The binder in this study covers a broad stretch of PhnG, a phosphonate C-P lyase system protein from Actinomycetota. The surface includes a hydrophobic patch between helices, a run of strands with exposed backbone and nonpolar side chains, and several charged residues around them. All structures and binding outcomes described here come from computation, not measurement.

Target sequence: MPLAPQAMRDPSSMLMRSAPERLVEVGEKCLALDQVRESLVVTQQPSCGMVMLQVREPVRRERFYLGEVLVTKCEVRLGAARGWAMVDGDNPHAALAAAICDAVSRTDSAELSSLRAGIRELCEETAARLLTEERDSWSQVVETRVQFEEFE

Starting binder: MSISIKEYFEQQLEKFGGKPIPWDEADLDEELIEALEAFLSARLAEGASISELKADAIAFIAAYRRARQ

Predicted structure:
Amino acid sequence: MPLAPQAMRDPSSMLMRSAPERLVEVGEKCLALDQVRESLVVTQQPSCGMVMLQVREPVRRERFYLGEVLVTKCEVRLGAARGWAMVDGDNPHAALAAAICDAVSRTDSAELSSLRAGIRELCEETAARLLTEERDSWSQVVETRVQFEEFE
Amino acid sequence: MSISIKEYFEQQLEKFGGKPIPWDEADLDEELIEALEAFLSARLAEGASISELKADAIAFIAAYRRARQ
């Protein structure tokens, strides 16, 4: 199933769309726990890259190049848990923080439960912000559509 | 006492011996690239803006990768 903006209700999917400053803050809380810091292995250092955006035009179905998006990806491992992140822009600190948070979110040990709760709170904060932004956009579209139809 | 993300990153770079090499799209799964095209094409047909498509692409790649772990 394709992912629409509203379909990104998975809290861990929201992690990567969180504000960079918030990601770093929560990531640093994870690193403050010795168990995390001592067990963490960076398997792919934060590295920048480009993803080409290609689509098919809906009427003629011809392929178009829309441009690129600059992203930073990172992968870590915390024991058996893998953490992976891709964030917008050239932002190695945010990518690393997001990958760490992703790894912690996949653990089930009691010692990390407070960290997992903090990560869930960040994801909920992000989801709420994006949902509000999406509703404002859709509300404007719906209002325009209703207004147009009523005139006709 | 505690370590910042910046300090941890710098320590990892020192261990690695410098900046990592930038990656390109060839490092991405061909199946992912095809799925991304299909997803973005559907979003375009729904009237998504270029700005929305860029954010959608990042979100799609992340979700795709997570589902395949």

The binder has 69 residues and three helices. Helix 1 lies against target Leu31, His93 and Leu96, and the following loop runs along the strand from target Ser47 to Met52. Helix 2 reaches target Arg56 and Arg63, while helix 3 covers target Trp84 and Met86. Each mutant is made from the best design so far and compared with it.

## Aromatics at 16 and 23

What happens with F16N and W23F? Binder Phe16, in helix 1, touches target Gln45. Loop residue Trp23 hydrogen-bonds to target Ser47 and Cys48 and contacts Gly49, Val51, Val71, Lys73 and Met86.

The pair gives a predicted gain and is carried forward. Asn16 only grazes Gln45, and Phe23 keeps much of the tryptophan's site, without Val51, Met86 or the hydrogen bonds. Binder Ile21 now meets Gln45, and binder Asp27 forms a salt bridge with Lys73. The loop may settle better around a smaller ring, though neither substitution can be credited alone.

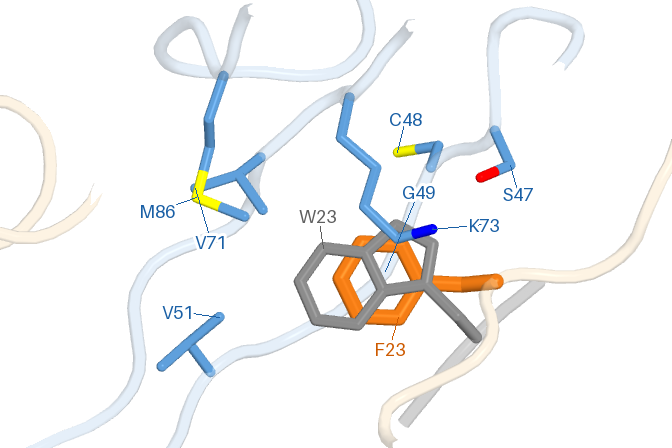
W23F, with the old side chain gray, the new one orange, and target residues including Ser47, Val71 and Lys73 blue. Dashes in these pictures mark polar contacts in a single prediction; a bond that most other predictions lack is treated as absent in the text.

## A charge in helix 1

Does Q12E matter, given that binder Gln12 rests against target Val42?

Predicted binding is about the same, and the substitution is not kept. Glu12 retains Val42 and adds a backbone hydrogen bond with target Gln45. The similarly sized side chains probably do much the same job.

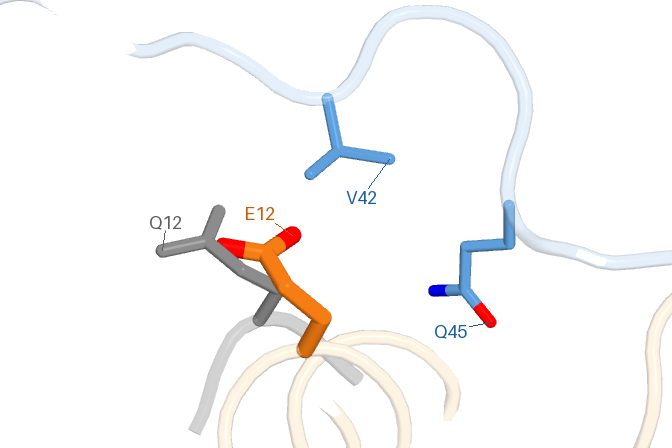
Q12E beside target Val42 and Gln45.

## Two positions in helix 2

How does the binder respond to E37S and F39Y? Its Glu37 forms salt bridges with target Arg56 and Arg63, while its Phe39 hardly reaches target Ala4.

The score is essentially level, so neither is adopted. Ser37 hydrogen-bonds to the backbone of target Gln54, and Tyr39 meets target Met8. Binder Glu34 takes over both arginines, which may compensate for the missing charge.

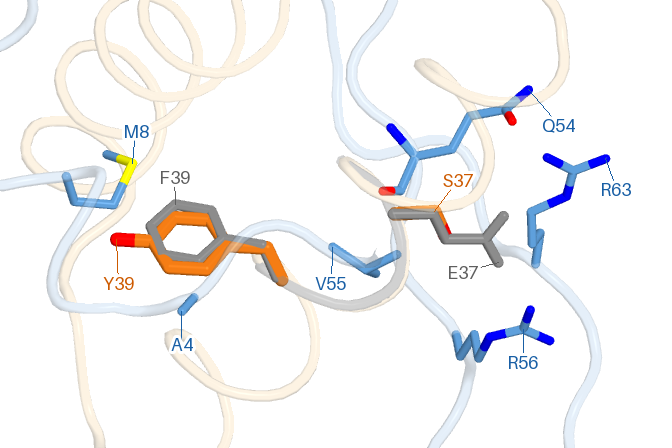
E37S and F39Y with target Met8, Gln54, Arg56 and Arg63.

## Loop position 25

What does E25Y do where binder Glu25 only brushes target Met50?

It is expected to enhance affinity and joins the best design so far. Tyr25 lies against target Val51 and Met52, and binder Ile21 and Phe23 gain backbone hydrogen bonds to the target strand at Ser47 and Cys48. The ring likely suits this nonpolar surface better than a carboxylate and may steady the loop.

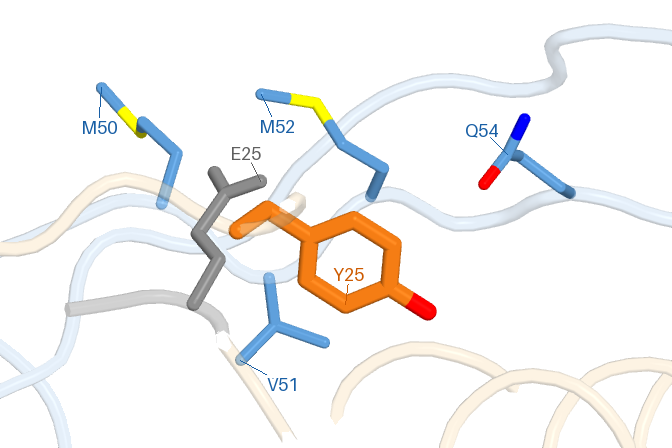
E25Y near target Met50, Val51 and Met52.

## Three new rings

What comes of combining Y8F, F9Y and K54F? In helix 1, Tyr8 touches target Leu31, Leu40 and Val42, and Phe9 touches target Pro46, Pro92, His93 and Leu96. Lys54, in helix 3, meets target Val69.

The result is a large predicted loss, and the mutant is dropped. Phe8 gains Leu96 as Tyr9 loses it, and Phe54 moves to target Leu53, Leu66 and Gly67. Binder Leu44 loses Leu66, perhaps crowded out, but any of the substitutions could be responsible.

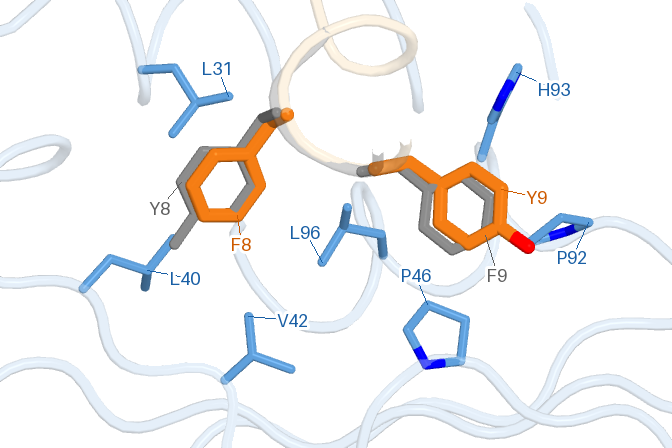
Y8F and F9Y among target Leu31, Val42, Pro92, His93 and Leu96.

## Serine at position 3

Binder Ile3, in the N-terminal loop, leans on target Leu31. What is the effect of I3S?

It is expected to reduce affinity sharply, so Ile3 stays. Ser3 makes only glancing contact with target Glu28, Leu31 and Arg37, and the binder's distant backbone bonds to target Ser47 disappear. In this design, a small polar residue may leave Leu31 too exposed.

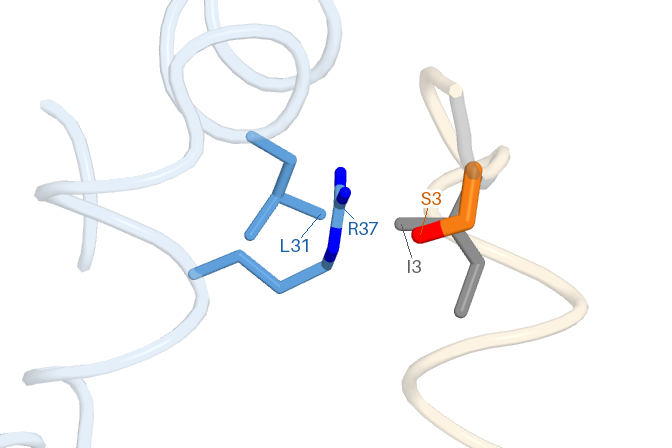
I3S next to target Leu31 and Arg37.

## Small residues at 1 and 59

Do M1G and A59S change anything? Binder Met1 skims target Asp34 and Arg37, and Ala59 in helix 3 contacts target Met8.

They are expected neither to help nor to hurt, and are left behind. Gly1 makes a backbone hydrogen bond with Arg37, and Ser59 keeps Met8. Neither original side chain appears essential.

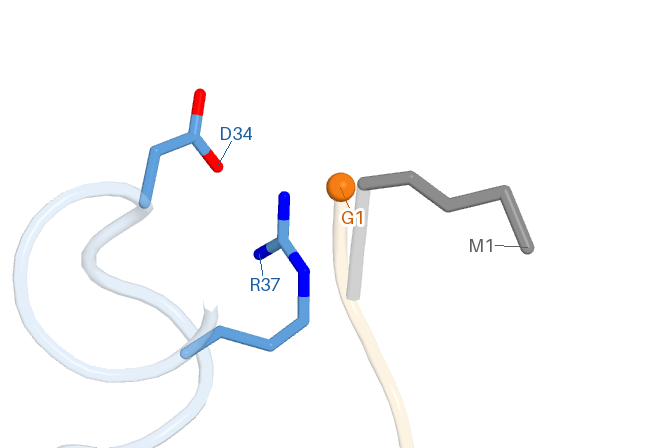
M1G near target Asp34 and Arg37.

## Charges at 37 and 65

What about E37G with R65E? Binder Glu37 touches target Val55 and pairs with Arg56 and Arg63, while Arg65 in helix 3 lies on target Trp84.

The prediction hardly moves, and the best design so far stands. Gly37 has little contact, but binder Glu34 again picks up both arginines. Glu65 keeps Trp84 and forms a salt bridge with target Arg82. Alternative charge partners seem to cushion both changes.

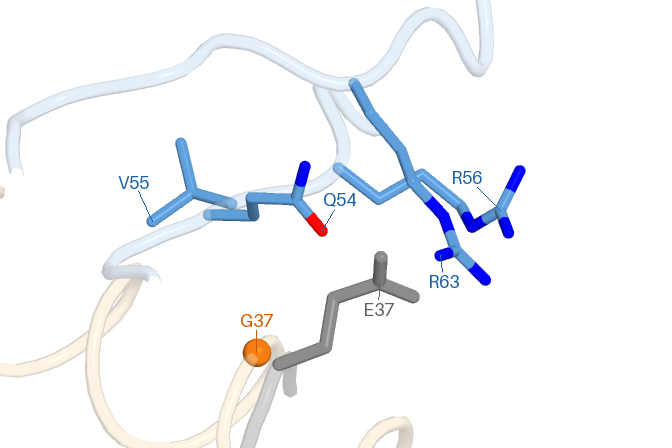
E37G with target Gln54, Val55, Arg56 and Arg63.

## Across helices 1 and 2

How do F9Y, Q12E and L40V fare together? Binder Phe9 sits among target Pro46, Pro92, His93 and Leu96, binder Gln12 meets target Val42, and binder Leu40 meets target Leu53.

This mutant is a better predicted binder, and all three substitutions are kept. Tyr9 holds the same partners, Glu12 adds a backbone bond with target Gln45, and Val40 switches to target Val55. Binder Tyr8 also gains Leu96. Since Q12E alone was neutral earlier, the benefit may come from adjusted packing at 9 or 40, or from the combination.

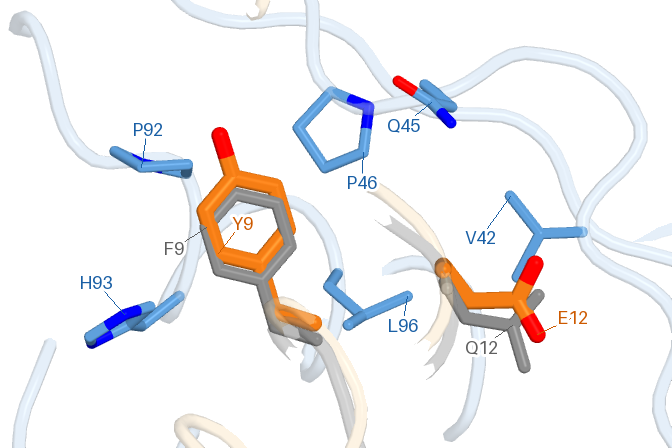
F9Y and Q12E against target Val42, Gln45, Pro46 and His93.

## Both ends of the chain

What follows from S2P, I3S and R65H? Binder Ser2 has no stable partner, Ile3 covers target Leu31, and binder Arg65 touches target Trp84 while pairing with Glu75.

The mutant is about equal by the score and is not adopted. Pro2 and Ser3 scarcely reach the target, and His65 keeps only Trp84. The contacts do not explain why I3S is tolerated here after its earlier large predicted loss; the accompanying substitutions or the altered parent design may matter.

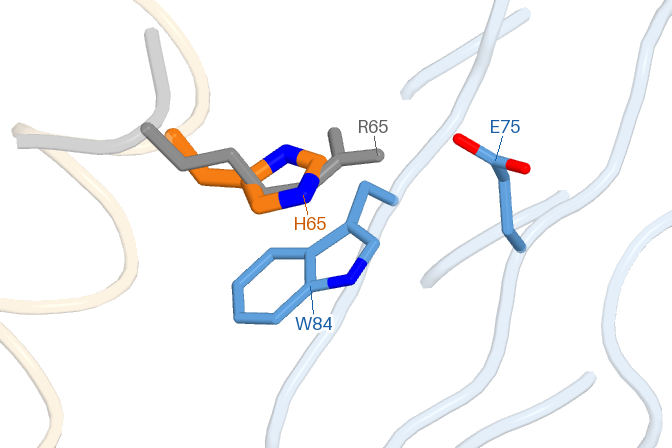
R65H beside target Glu75 and Trp84.

## Along helix 3

And if R65H comes with A59S instead? Binder Arg65 again starts on target Glu75 and Trp84, while binder Ala59 lightly touches target Met8 and Ser13.

There is no clear predicted gain or loss, so neither is retained. Ser59 grazes target Arg17, and His65 stays on Trp84 without the salt bridge. That charge pair probably contributes little.

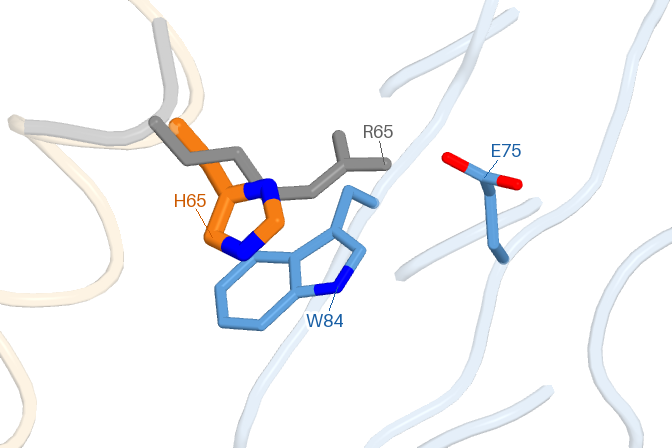
R65H with target Glu75 and Trp84.

## One change in each helix

Where do K6A, L44K and L53F lead? Binder Lys6 contacts target His93, binder Leu44 contacts target Leu66, and binder Leu53 just reaches the target's own Leu53.

They give a much poorer predicted binder, which is discarded. Ala6 nearly loses His93, while Lys44 stays on Leu66 and Phe53 contacts both target leucines. Uncovering His93 or placing a charge against leucine could be costly, as could the bulkier ring.

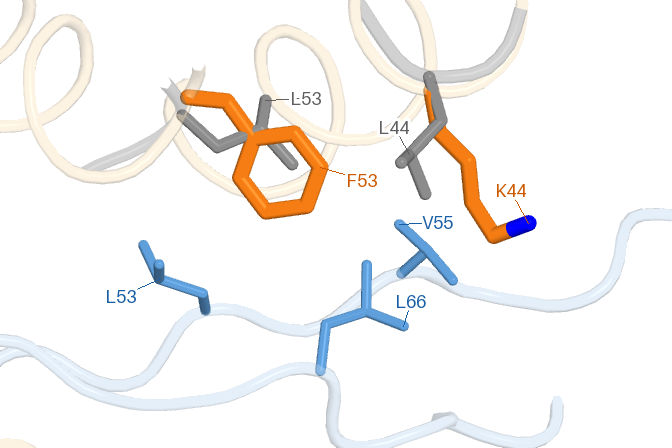
L44K and L53F near target Leu53, Val55 and Leu66.

## Positions 4, 8 and 65

What do S4T, Y8L and R65H do? Binder loop residue Ser4 brushes target Glu28 and Leu31, binder Tyr8 spans target Leu31, Leu40, Val42 and Leu96, and binder Arg65 meets target Glu75 and Trp84.

Expected affinity is little changed, and the mutant is set aside. Thr4 contacts Glu28, His65 keeps Trp84, and Leu8 retains Leu31 and Leu96. A smaller hydrophobic residue may therefore suffice at position 8.

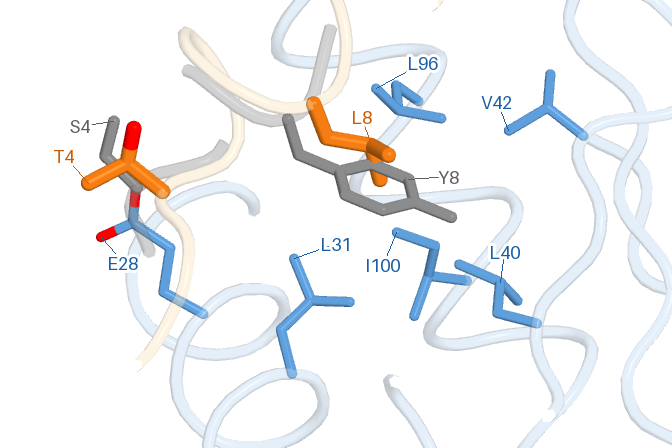
Y8L and S4T with target Glu28, Leu31, Val42 and Leu96.

## Rings at 21 and 53

How does I21Y pair with L53F? Binder loop residue Ile21 makes a backbone hydrogen bond with target Ser47, and binder Leu53 has marginal contact with target Leu53.

The pair is expected to hurt considerably and is rejected. Tyr21 lies against target Gln45, Phe53 adds little, and both Tyr21 and binder Phe23 lack the backbone bond to Ser47. Disturbed loop pairing is a plausible cause, although L53F also appeared in an earlier large predicted loss.

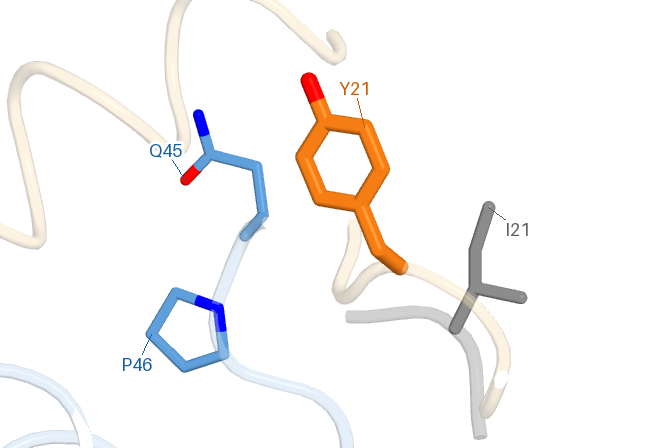
I21Y beside target Gln45 and Pro46.

## Positions 5, 8 and 62

What is the effect of I5R, Y8E and A62L? Binder Ile5 nestles among target Val24, Gly27, Glu28, Leu31, His93 and Ala97. Binder Tyr8 covers target Leu31, Leu40, Val42 and Leu96, and Ala62 in helix 3 touches target Met16.

The mutant is far inferior by the score and goes no further. The binder shifts position, with neither Arg5 nor Glu8 holding a stable contact, although Leu62 adds target Trp84. The hydrophobic patch probably cannot repay the cost of stripping water from charged side chains.

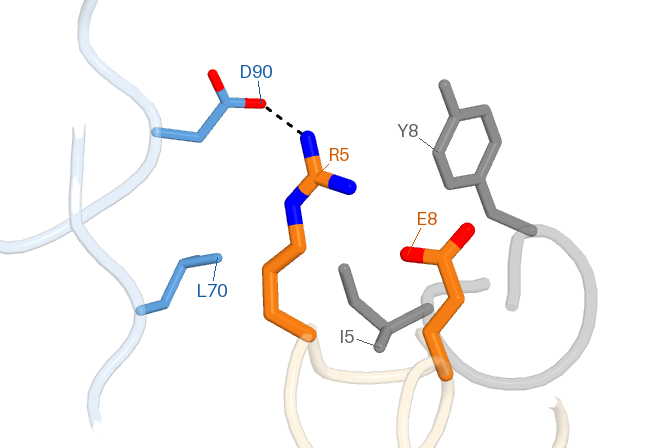
I5R and Y8E, with the old binder overlaid on the new pose and target Leu70 and Asp90 drawn.

## Positions 13, 37 and 55

How do L13T, E37D and A55Y play out, one in each helix? Binder Leu13 skims target Gln45, and binder Ala55 just reaches target Arg17. Binder Glu37 touches target Gln54 and pairs with Arg56 and Arg63.

Together they are expected to reduce affinity greatly, so none is adopted. Thr13 stays marginal and Tyr55 rests on Arg17, while the shorter Asp37 loses both salt bridges with no neighbor taking over. Unpaired target arginines could explain the result, as could the added bulk at 55.

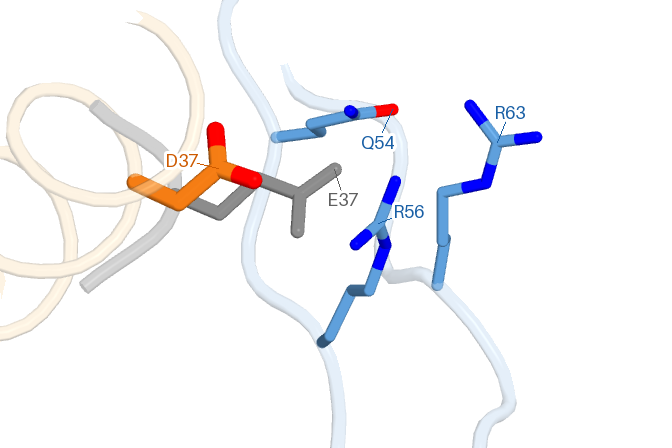
E37D near target Gln54, Arg56 and Arg63.

## The loop and helix 2

What happens with F23R, Y25H and E37N? Binder Phe23 lies on target Ser47 to Gly49, Val71 and Lys73, binder Tyr25 on target Val51 and Met52, and binder Glu37 pairs with target Arg56 and Arg63.

A large predicted loss follows, and none is kept. Arg23 touches target Cys48 and pairs with Asp90, but the backbone bonds to Ser47 and Cys48 vanish. His25 and Asn37 make only faint contact. Losing the loop's nonpolar packing is a likely cause, though the target arginines also lose their partner again.

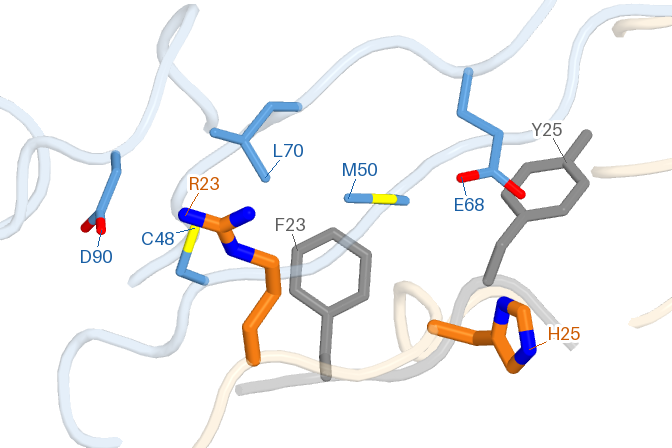
F23R and Y25H near target Cys48, Met50 and Asp90, with the old binder overlaid on the new pose.

## What this target wants

The best design overall carries F9Y, Q12E, F16N, W23F, E25Y and L40V. It is a far better predicted binder than the start, with a confidently modelled interface.

Final binder: MSISIKEYYEQELEKNGGKPIPFDYADLDEELIEALEAFVSARLAEGASISELKADAIAFIAAYRRARQ

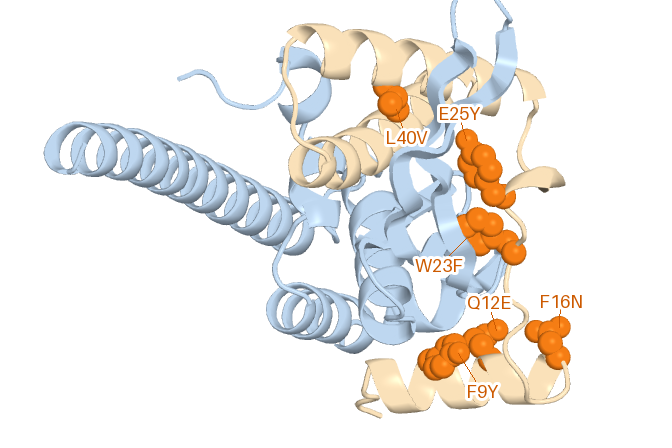
The final complex, with the target pale blue, the binder pale orange and side chains that differ from the start as orange spheres.

The predictions favor hydrophobic side chains at binder positions 5 and 8 and an aromatic ring at 9, covering the patch around target Leu31, His93 and Leu96, with isoleucine the safer choice at 3. In the loop, they favor Phe23 and Tyr25, along with backbone pairing to target Ser47 and Cys48. Nonpolar residues at binder positions 40, 44, 58 and 61 cover the target's strands, and a glutamate at 37 or 34 serves target Arg56 and Arg63. Binder positions 1, 59 and 65 tolerate the changes tried.

The predictions argue against charges at binder positions 5, 8, 23 and 44, bulky rings at 21 and 53 to 55, and leaving the two target arginines unpaired, although each of these warnings comes from mutants with several substitutions.